Side-chain preferences of an antibody Fv against a Solirubrobacter cupin domain

A tryptophan, preceded by a proline and followed by two aspartates, was the most distinctive residue of the site examined here. It lay in a loop of a cupin domain from Solirubrobacter, which was the target for an antibody Fv. All structures and binding outcomes described were computed, and none came from an assay.

The target sequence was: MAALTSPSRSDSVGYGVTLTFETLGADAPLRVRPWDDTLLRVIDGVIALRFDGEERLLSPGGEAIVPAGFHHTMCAVTGEARIVMGYRRAFKGAA

The starting Fv was: VH: EVQLVESGGGLVQPGGSLRLSCAASGFSISSYFMHWVRQAPGKGLEWVASIFAGDGNTYYADSVKGRFTISADTSKNTAYLQMNSLRAEDTAVYYCARGGEPGHPMTFAYWGQGTLVTVSS VL: DIQMTQSPSSLSASVGDRVTITCRASQSISNYLAWYQQKPGKAPKLLIYSASKLQSGVPSRFSGSRSGTDFTLTISSLQPEDFATYYCQQTYDPPATFGQGTKVEIK

In silico complex, binder last:
Amino acid sequence: MAALTSPSRSDSVGYGVTLTFETLGADAPLRVRPWDDTLLRVIDGVIALRFDGEERLLSPGGEAIVPAGFHHTMCAVTGEARIVMGYRRAFKGAA
Amino acid sequence: EVQLVESGGGLVQPGGSLRLSCAASGFSISSYFMHWVRQAPGKGLEWVASIFAGDGNTYYADSVKGRFTISADTSKNTAYLQMNSLRAEDTAVYYCARGGEPGHPMTFAYWGQGTLVTVSS
Amino acid sequence: DIQMTQSPSSLSASVGDRVTITCRASQSISNYLAWYQQKPGKAPKLLIYSASKLQSGVPSRFSGSRSGTDFTLTISSLQPEDFATYYCQQTYDPPATFGQGTKVEIK
């Protein structure tokens, strides 16, 4: 699998976004990344993504960004779901 | 009422170990970042470590990586700092702090009263 | 690491004075800046977060503002209980870093 190449970050220059794969079940543990946006895409199944007081259902090919510092949960709606995630630091300054 | 109570500080020789505890009340530590921040005598503030117990992610200052371990026990609503291979420059008052609201987890919204760690021969 | 430079290092003022403390970041940090008050022998207390938002329970005489990489804490009318050291802190990038502090003494 080819890694995404990302623009410069506030730490080490020139490294790309590392992709991680995760299988989600019904369990929806609370998550937060303090300095990174979470970029995700659904590969298989349907997930419920909750953050900022809202719930979104994402089907295969669906994408979302959870901003740094925001608590969120993700779980499969039925059975299991597969997602790919990447973490990106670049958007904290856009506020 | 949010309260944080640190314990476990004391006098230790260089190379020794201590475990600090931060007992929290008035909120669930599973919902907020928990931090350790230290202050050497007569000096300013230095961030040490952070944990989000909800996902288990931990973060460390470079000066303590490999020597200190932050952890949390949500059933006891308590965060911990295991300090190994202690050095004289680790001498400080160690504060426990709770992170801020969503969007501001690295803002230290509430603080304990601190526990003194002295590393000396 | 992002350096936070506070000025002045100390100041003396009278009750009722307007006091201004400045913190400069070594790079852009957007509004990711907090202000703390610390009295001798006590833990720090959060006053301002997100550059200008007042923490719950903090008197309205405290305010924060931003101009580029310069951040200002203002005490509009200094009270006897405001004798303390004040720290800024950036929350933009790891490691979280603090300014060196500004000691406010009452004449």
């Amino acid at each position: 699998m080819a890694a995404l190449t990302s623009p410069s970050r506030s730490d080490s220059v020139g490294y790309g976004v590392t992709l991680t794969f995760e299988t989600l079940g019904a369990d929806a543990p609370l998550r937060v990344r303090p300095w990174d946006d979470t970029l995700l895409r659904v590969i298989d199944g349907v997930i419920a993504l909750r953050f900022d007081g809202e719930e979104r259902l994402l089907s295969p090919g669906g994408e979302a960004i959870v901003p740094a510092g925001f608590h969120h949960t993700m779980c499969a709606v039925t059975g299991e779901a597969r997602i790919v995630m990447g973490y990106r630091r670049a958007f904290k300054g856009a506020a | 009422e949010v309260q944080l109570v640190e314990s476990g500080g004391g006098l230790v020789q260089p190379g020794g170990s201590l475990r600090l505890s931060c007992a929290a009340s008035g909120f669930s530590i599973s919902s907020y970042f928990m931090h350790w921040v230290r202050q050497a005598p007569g000096k300013g503030l230095e961030w040490v470590a952070s944990i989000f117990a909800g996902d288990g992610n931990t973060y460390y200052a470079d000066s303590v990586k490999g020597r200190f371990t932050i952890s949390a026990d949500t059933s006891k609503n308590t965060a911990y700092l295991q300090m190994n291979s202690l050095r004289a420059e680790d001498t400080a008052v160690y504060y426990c702090a709770r992170g801020g609201e969503p969007g501001h987890p690295m803002t230290f919204a509430y603080w304990g009263q601190g526990t003194l760690v002295t590393v000396s021969s | 690491d992002i350096q936070m430079t506070q000025s002045p290092s100390s100041l003396s003022a009278s009750v009722g004075d307007r006091v201004t403390i400045t913190c400069r970041a070594s790079q852009s940090i957007s509004n990711y800046l907090a202000w703390y008050q610390q009295k001798p022998g006590k833990a720090p207390k959060l006053l301002i977060y997100s550059a200008s938002k007042l923490q719950s329970g903090v008197p309205s005489r405290f305010s924060g503002s931003r101009s580029g990489t310069d951040f200002t804490l203002t005490i509009s009318s200094l009270q006897p209980e405001d004798f303390a050291t004040y720290y800024c802190q950036q929350t933009y990038d790891p490691p979280a870093t603090f300014g060196q502090g500004t000691k406010v003494e009452i004449k």

Residues were numbered sequentially along each chain, not by an antibody scheme. The site comprised the target loop from P29 to W35, together with D36, D52, G69 to H71, R89 and F91. The starting Fv had no reliably predicted position on the target and served as the first incumbent, the best design so far, from which each variant was made and against which it was judged.

The heavy-chain S31L/F52M/M106L variant was predicted to underperform the incumbent in binding. It put flexible aliphatic side chains into all three heavy-chain CDRs, replacing a hydroxyl in the first and an aromatic ring in the second. Neither design docked convincingly, so no contact could explain the difference.

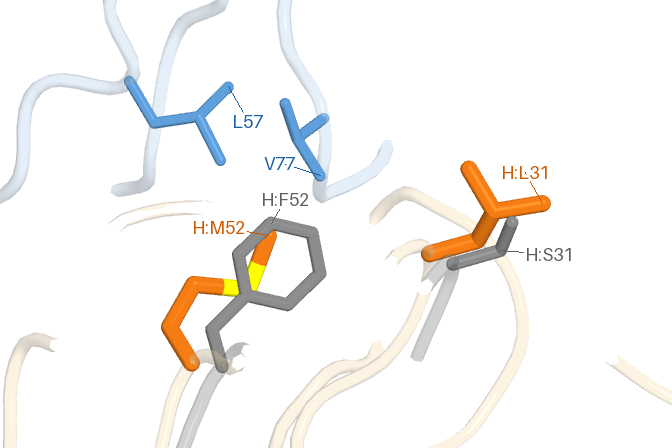
Heavy-chain F52M and S31L near target L57 and V77, with the old binder laid onto the new pose; in the close-ups, old side chains are gray, new ones orange and target residues blue. Throughout, dashed lines are the polar contacts of just the one model drawn; the text follows the consensus of the predictions, so the two can differ.

Predicted affinity after heavy-chain F52Y with light-chain S30L/P94V was reduced. The ring in CDR-H2 gained a hydroxyl and two light-chain loops gained branched hydrophobic groups, but the binding mode remained undefined.

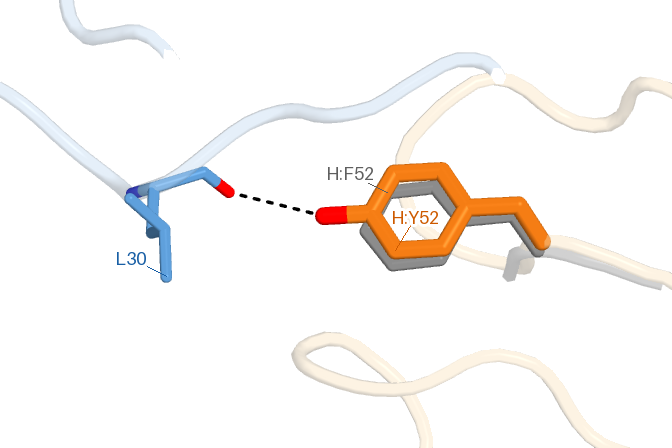
Heavy-chain F52Y near target L30, with the old binder laid onto the new pose.

Carrying heavy-chain G103T and light-chain S30L/T91K/P94W, the binder was impaired in modelled binding. Every substitution added bulk, and CDR-L3 acquired both a positive charge and an indole ring. Again there was no dependable interface to interpret.

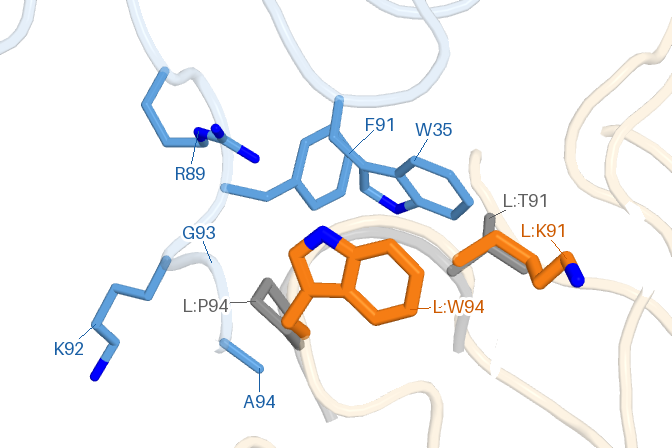
Light-chain P94W and T91K near target W35, R89 and F91, with the old binder laid onto the new pose.

With heavy-chain F52M and light-chain D93N/P94W, the Fv was expected to bind more loosely. CDR-L3 lost a negative charge and a rigid proline, CDR-H2 lost its phenyl ring, and the placement on the target stayed uncertain.

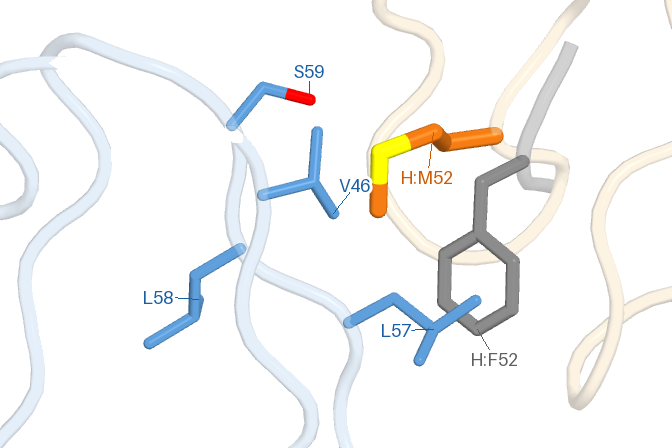
Heavy-chain F52M near target V46, L57, L58 and S59, with the old binder laid onto the new pose.

The light-chain D93N variant showed improved predicted binding and became the incumbent. Exchanging this CDR-L3 carboxylate for an amide of similar size was enough to yield a defined complex, in which the asparagine just grazed target W35, R89, F91 and K92. Such faint contacts did not explain the gain, especially as two of those neighbours were basic and might have favored an acid. The result did suggest that the preceding variant had been held back by heavy-chain F52M, light-chain P94W or both.

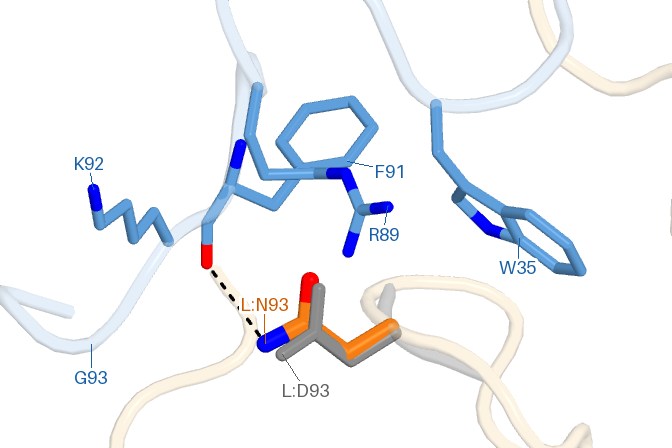
Light-chain D93N near target W35, R89, F91 and K92, with the old binder laid onto the new pose.

Per the model, heavy-chain F52L/P102L/M106N with light-chain P94F probably impaired recognition severely. In the incumbent, heavy-chain F52 had rested against target L30, R31, V32 and H71, heavy-chain P102 against target F70, and heavy-chain M106 against target P34 and W35. Light-chain P94 had met target W35 and R89. The variant had no credible placement. A polar amide at heavy-chain 106 seemed a poor partner for proline and indole rings, although four simultaneous changes left the cause open.

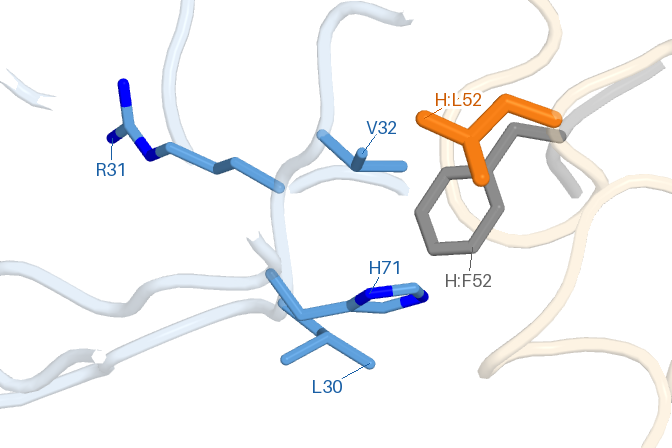
Heavy-chain F52L near target L30, R31, V32 and H71, with the variant laid onto the earlier design's pose.

The computed binding of the heavy-chain F33L/F52Q/G103V/P105F variant fell far below the incumbent's, and it no longer docked reliably. It gave up both phenyl rings that had covered the target loop, heavy-chain F33 on target V32 and P34 and heavy-chain F52 on the stretch from target L30 to V32. It also enlarged two CDR-H3 residues: G103, whose backbone had hydrogen-bonded to that of target G69, and P105, which had lain against target P34 and G69. Lost aromatic packing and crowding were both plausible causes.

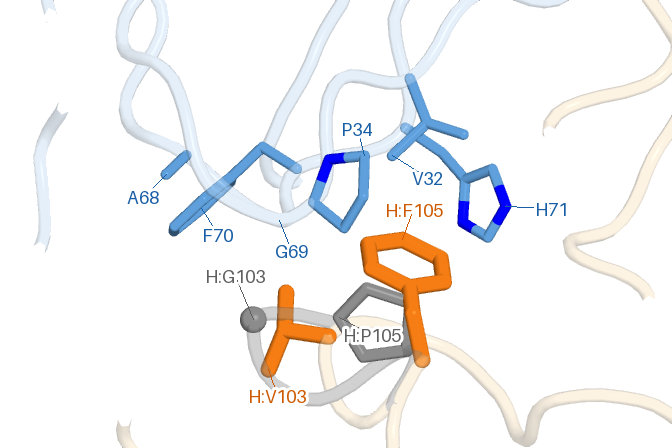
Heavy-chain P105F and G103V near target V32, P34, G69 and F70.

Modelled affinity after heavy-chain P102D with light-chain Y92R was improved, and both substitutions were carried forward. The arginine lay against target F91 as the tyrosine had, while the aspartate gave up the proline's contact with target F70 and found no lasting partner. The new contacts came from heavy-chain H104, which settled against target P34 and W35 and hydrogen-bonded to the P34 backbone. Two hydrogen bonds were lost, from the backbones of heavy-chain S31 and G103 to target H71 and G69 respectively. Removing the proline may have let CDR-H3 rearrange, but neither substitution was tested alone.

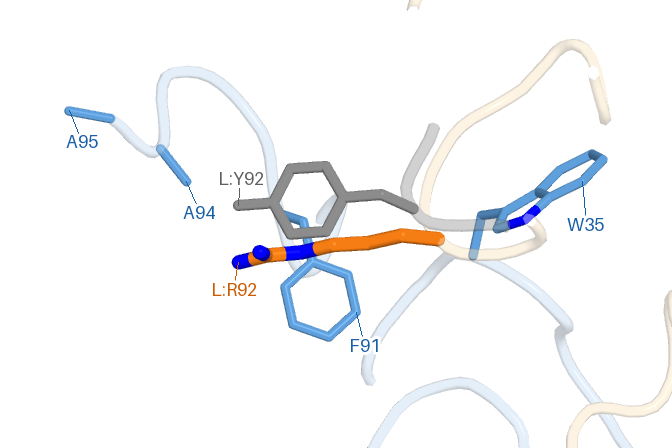
Light-chain Y92R near target W35, F91, A94 and A95.

Carrying heavy-chain E101S and light-chain T91N/R92F/N93D, the binder was greatly impaired in predicted binding and had no well-defined complex. The glutamate had made no persistent contact, whereas the backbone of light-chain T91 had hydrogen-bonded to target W35, and light-chain R92 and N93 had both lain against target F91. Rewriting three consecutive CDR-L3 residues, including a reversal of D93N, probably disturbed that arrangement.

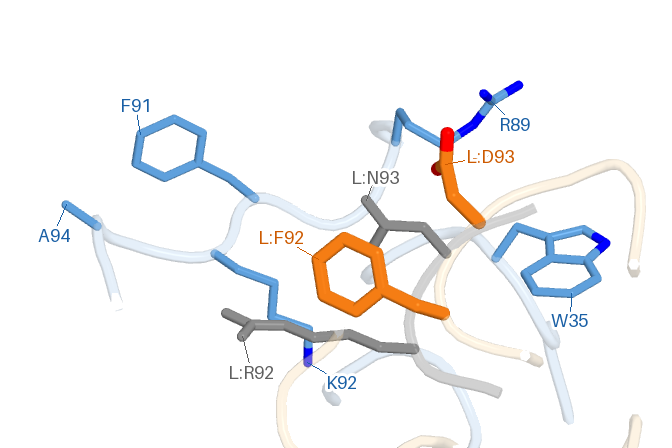
Light-chain R92F and N93D near target W35, R89 and F91.

With heavy-chain Y59I and light-chain Y32Q/N93S, the Fv was predicted to bind more loosely, and it adopted a different pose. The CDR-H2 tyrosine had spanned target P34 and W35, but isoleucine reached only W35. Both light-chain positions lost target F91, the CDR-L1 glutamine merely brushing target F70 and the serine finding no stable partner. The broad tyrosine rings may have helped to hold the earlier orientation.

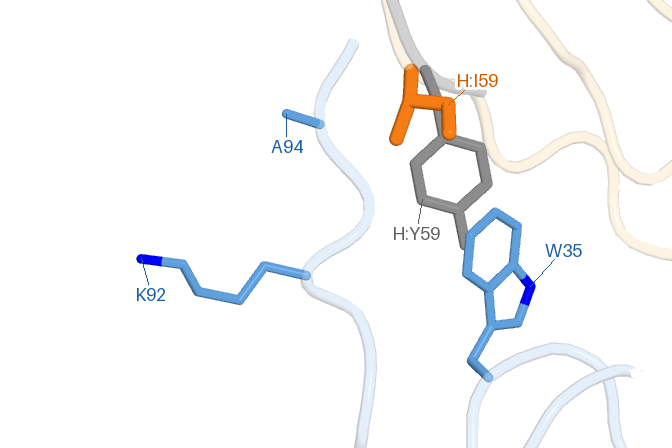
Heavy-chain Y59I near target W35, K92 and A94, with the old binder laid onto the new pose.

The variant combining heavy-chain S31F/F33W/F52Y with light-chain P94K showed sharply reduced binding in the model and could not be placed with confidence. Heavy-chain S31 had only skimmed target L30 and H71, while F33 and F52 of the same chain already fitted against the target loop, so enlarging all three may have overfilled the space. The lysine also put a positive charge where proline had touched target W35 and the basic R89.

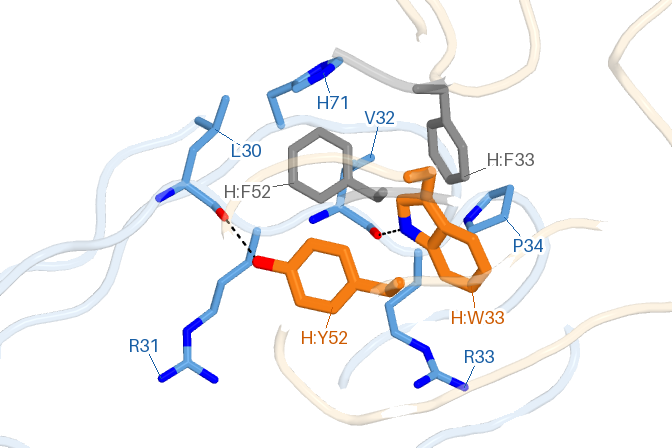
Heavy-chain F52Y and F33W near the target stretch from L30 to P34 and target H71.

According to the model, heavy-chain F33Y/P105V probably weakened recognition a great deal, leaving no trustworthy pose. Both original residues had touched target P34, the phenylalanine also reaching target V32 and the proline target G69. The changes were chemically modest, an added hydroxyl and an opened ring, and the contacts did not account for so large a loss.

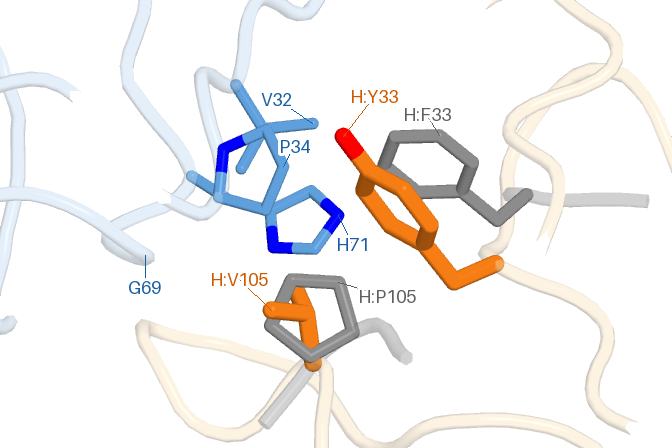
Heavy-chain P105V and F33Y near target V32, P34, G69 and H71.

The light-chain T91Y/N93D variant was predicted to underperform the incumbent by a wide margin. The hydrogen bond from light-chain 91 to target W35 survived, as suited a bond made by the backbone. However, the aspartate only grazed target W35, R89 and F91, where asparagine had packed against F91, and heavy-chain H104 came away from W35. The bulky tyrosine, the restored charge or both may have loosened the fit around these target rings.

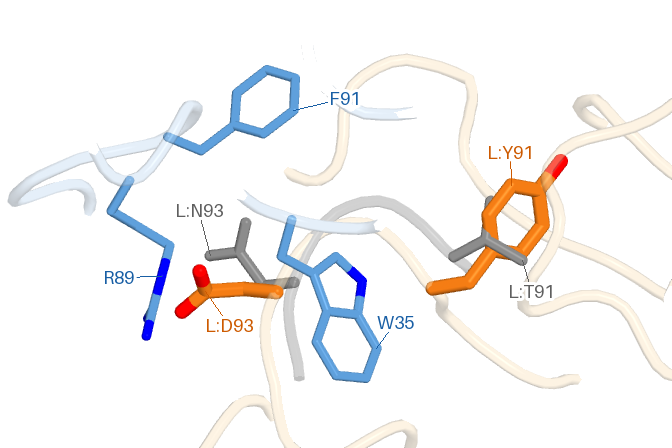
Light-chain N93D and T91Y near target W35, R89 and F91.

Computed affinity after heavy-chain S31V/F33Y/G54S/G103R was improved, making this variant the incumbent. V31 and S54 packed against target L30, which their smaller predecessors had scarcely reached, and the V31 backbone hydrogen-bonded to target H71. The tyrosine kept the phenylalanine's contacts with target V32 and P34. Y33 and S54 also hydrogen-bonded to the backbone of target V32 and L30 respectively. The arginine, replacing a glycine with no regular partner, lay against target F70 and restored the backbone bond to target G69.

Nearby, heavy-chain D55 met target R31, heavy-chain N57 bonded to target R33, and heavy-chain D102 bonded to the target H71 backbone. In exchange, heavy-chain F52 lost target H71 and heavy-chain H104 lost target P34. Small hydrophobic and hydroxyl groups appeared to suit a loop offering both aliphatic side chains and free backbone groups. Credit could not be divided, however, and the earlier loss with F33Y/P105V suggested that context mattered.

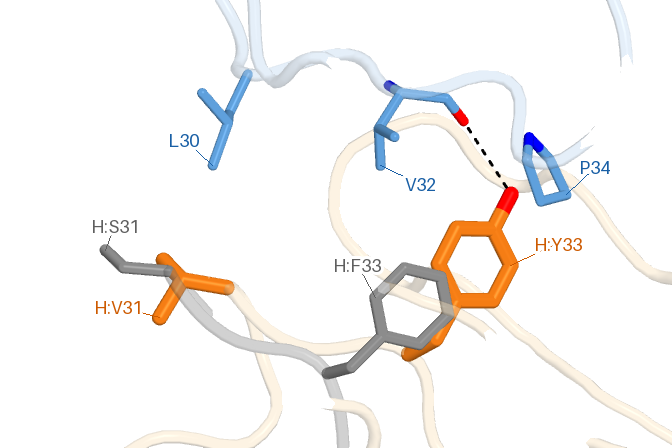
Heavy-chain F33Y and S31V near target L30, V32 and P34.

Carrying heavy-chain S54L/N57D, the binder was heavily impaired in predicted binding, with no secure placement. Leucine removed the hydroxyl available for bonding to the target L30 backbone and added bulk at an already close contact. Aspartate replaced the asparagine that had bonded to target R33. Although an acid might have paired with that arginine, any such benefit did not rescue the combination.

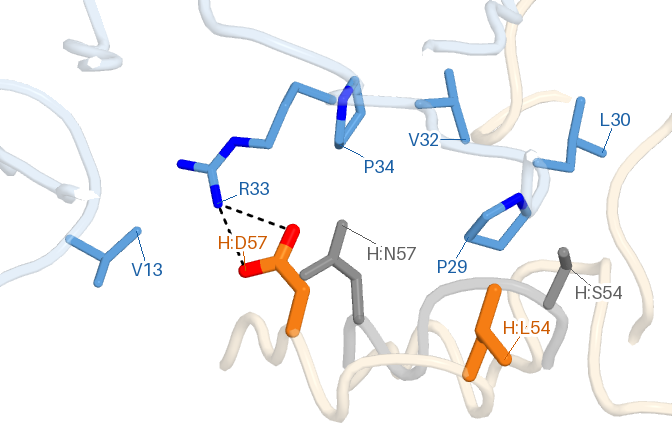
Heavy-chain N57D and S54L near target P29, L30, V32 and R33.

With heavy-chain E101Y/P105V and light-chain A96V, the Fv was expected to bind more tightly, and all three were retained. The tyrosine packed against target H71 and the light-chain valine against target W35, turning two marginal contacts into firm ones. Heavy-chain V105 kept target P34 but not the proline's contacts with target V32 and G69. Heavy-chain F52 regained target H71, and heavy-chain D102 shifted its packing from H71 to target F70, coming close to the like-charged target D52. The hydrogen bonds from heavy-chain N57 to target R33 and from heavy-chain R103 to target G69 disappeared. Fuller packing on the target's rings presumably outweighed these costs. F33Y and P105V, unfavorable as a pair in an earlier background, now coexisted in the incumbent.

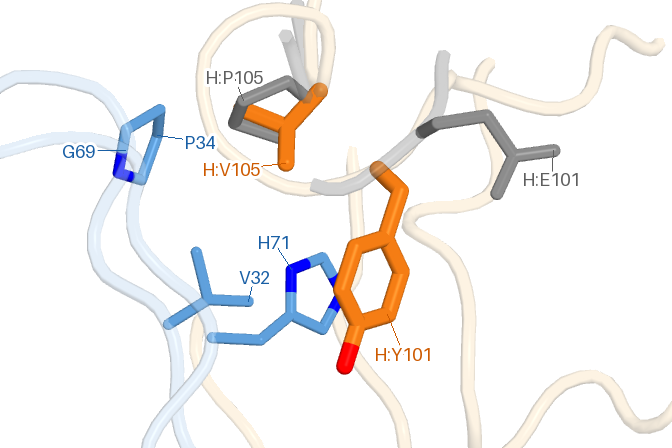
Heavy-chain P105V and E101Y near target V32, P34, G69 and H71.

The light-chain N93D/P94R variant showed essentially unchanged predicted binding and was not adopted. The aspartate kept the contact with target F91 and formed a salt bridge with target R89. The new arginine preserved the proline's packing on target W35 but brought its own positive charge against R89. Attraction and repulsion may have cancelled, and an acid at light-chain 93 was evidently tolerable in this setting.

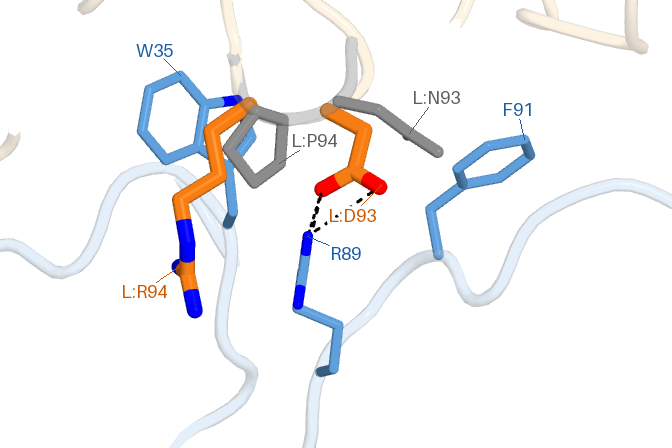
Light-chain N93D and P94R near target W35, R89 and F91.

Per the model, heavy-chain S54M/R103N/M106W with light-chain P94L probably impaired recognition greatly, and the Fv took up a different pose. Methionine lost the serine's hold on target L30, and asparagine only brushed target G69 to H71, where arginine had packed on F70. Heavy-chain 106 left target P34 and W35 for F91, while light-chain 94 left target W35 for F91 and G93. The larger side chains may not have fitted around the target tryptophan.

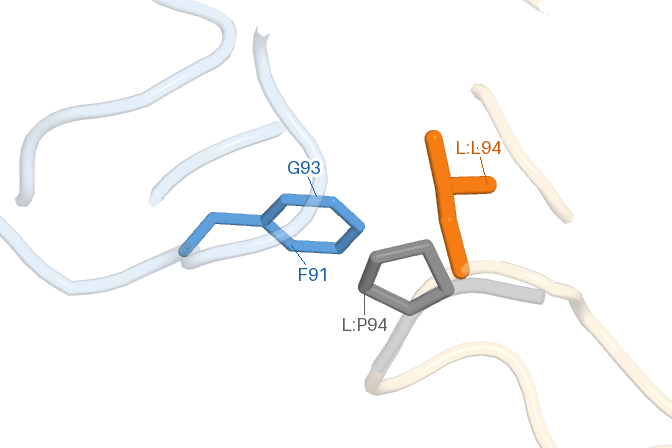
Light-chain P94L near target F91 and G93, with the old binder laid onto the new pose.

The best design overall therefore carried heavy-chain S31V/F33Y/G54S/E101Y/P102D/G103R/P105V and light-chain Y92R/D93N/A96V. It was predicted to bind far better than the starting Fv, through a confidently modelled interface.

Its sequence was: VH: EVQLVESGGGLVQPGGSLRLSCAASGFSISVYYMHWVRQAPGKGLEWVASIFASDGNTYYADSVKGRFTISADTSKNTAYLQMNSLRAEDTAVYYCARGGYDRHVMTFAYWGQGTLVTVSS VL: DIQMTQSPSSLSASVGDRVTITCRASQSISNYLAWYQQKPGKAPKLLIYSASKLQSGVPSRFSGSRSGTDFTLTISSLQPEDFATYYCQQTRNPPVTFGQGTKVEIK

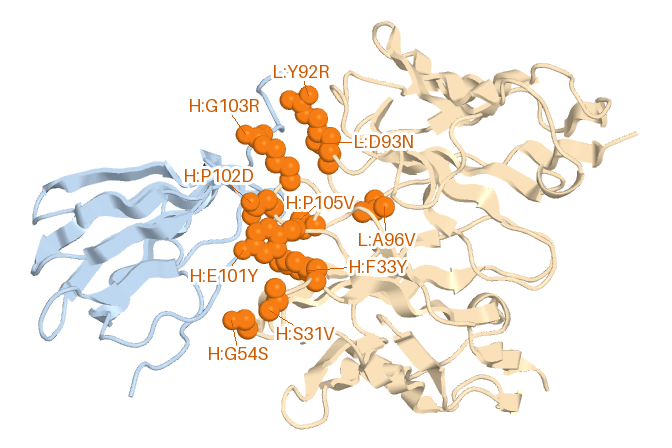
The whole final complex, with the target in pale blue, the binder in pale orange and the side chains that differ from the start as orange spheres.

The predictions favored a close, largely hydrophobic enclosure of target P34 and W35, supplied by heavy-chain Y33, Y59, V105 and M106 and light-chain P94 and V96, with a backbone hydrogen bond from light-chain T91. Along target L30 to V32 they favored a phenyl ring at heavy-chain 52, a small hydrophobe at heavy-chain 31, and polar groups able to bond to the target backbone, as heavy-chain Y33, S54 and D55 did. Target F70 and H71 were served by an aromatic at heavy-chain 101, a hydrogen-bonding aspartate at 102 and a long arginine at 103. Target F91 was covered by light-chain R92 and N93, and that neutral amide was the only substitution to show a predicted benefit on its own.

The predictions disfavored variants that replaced heavy-chain F52, Y59 or M106, placed a large hydrophobe at heavy-chain 54 or light-chain 94, or replaced light-chain T91. Pairing an acid with target R89 brought no net gain when a positive charge was added beside it. Because these changes all came in combination, they stood as cautions about those positions rather than as isolated effects.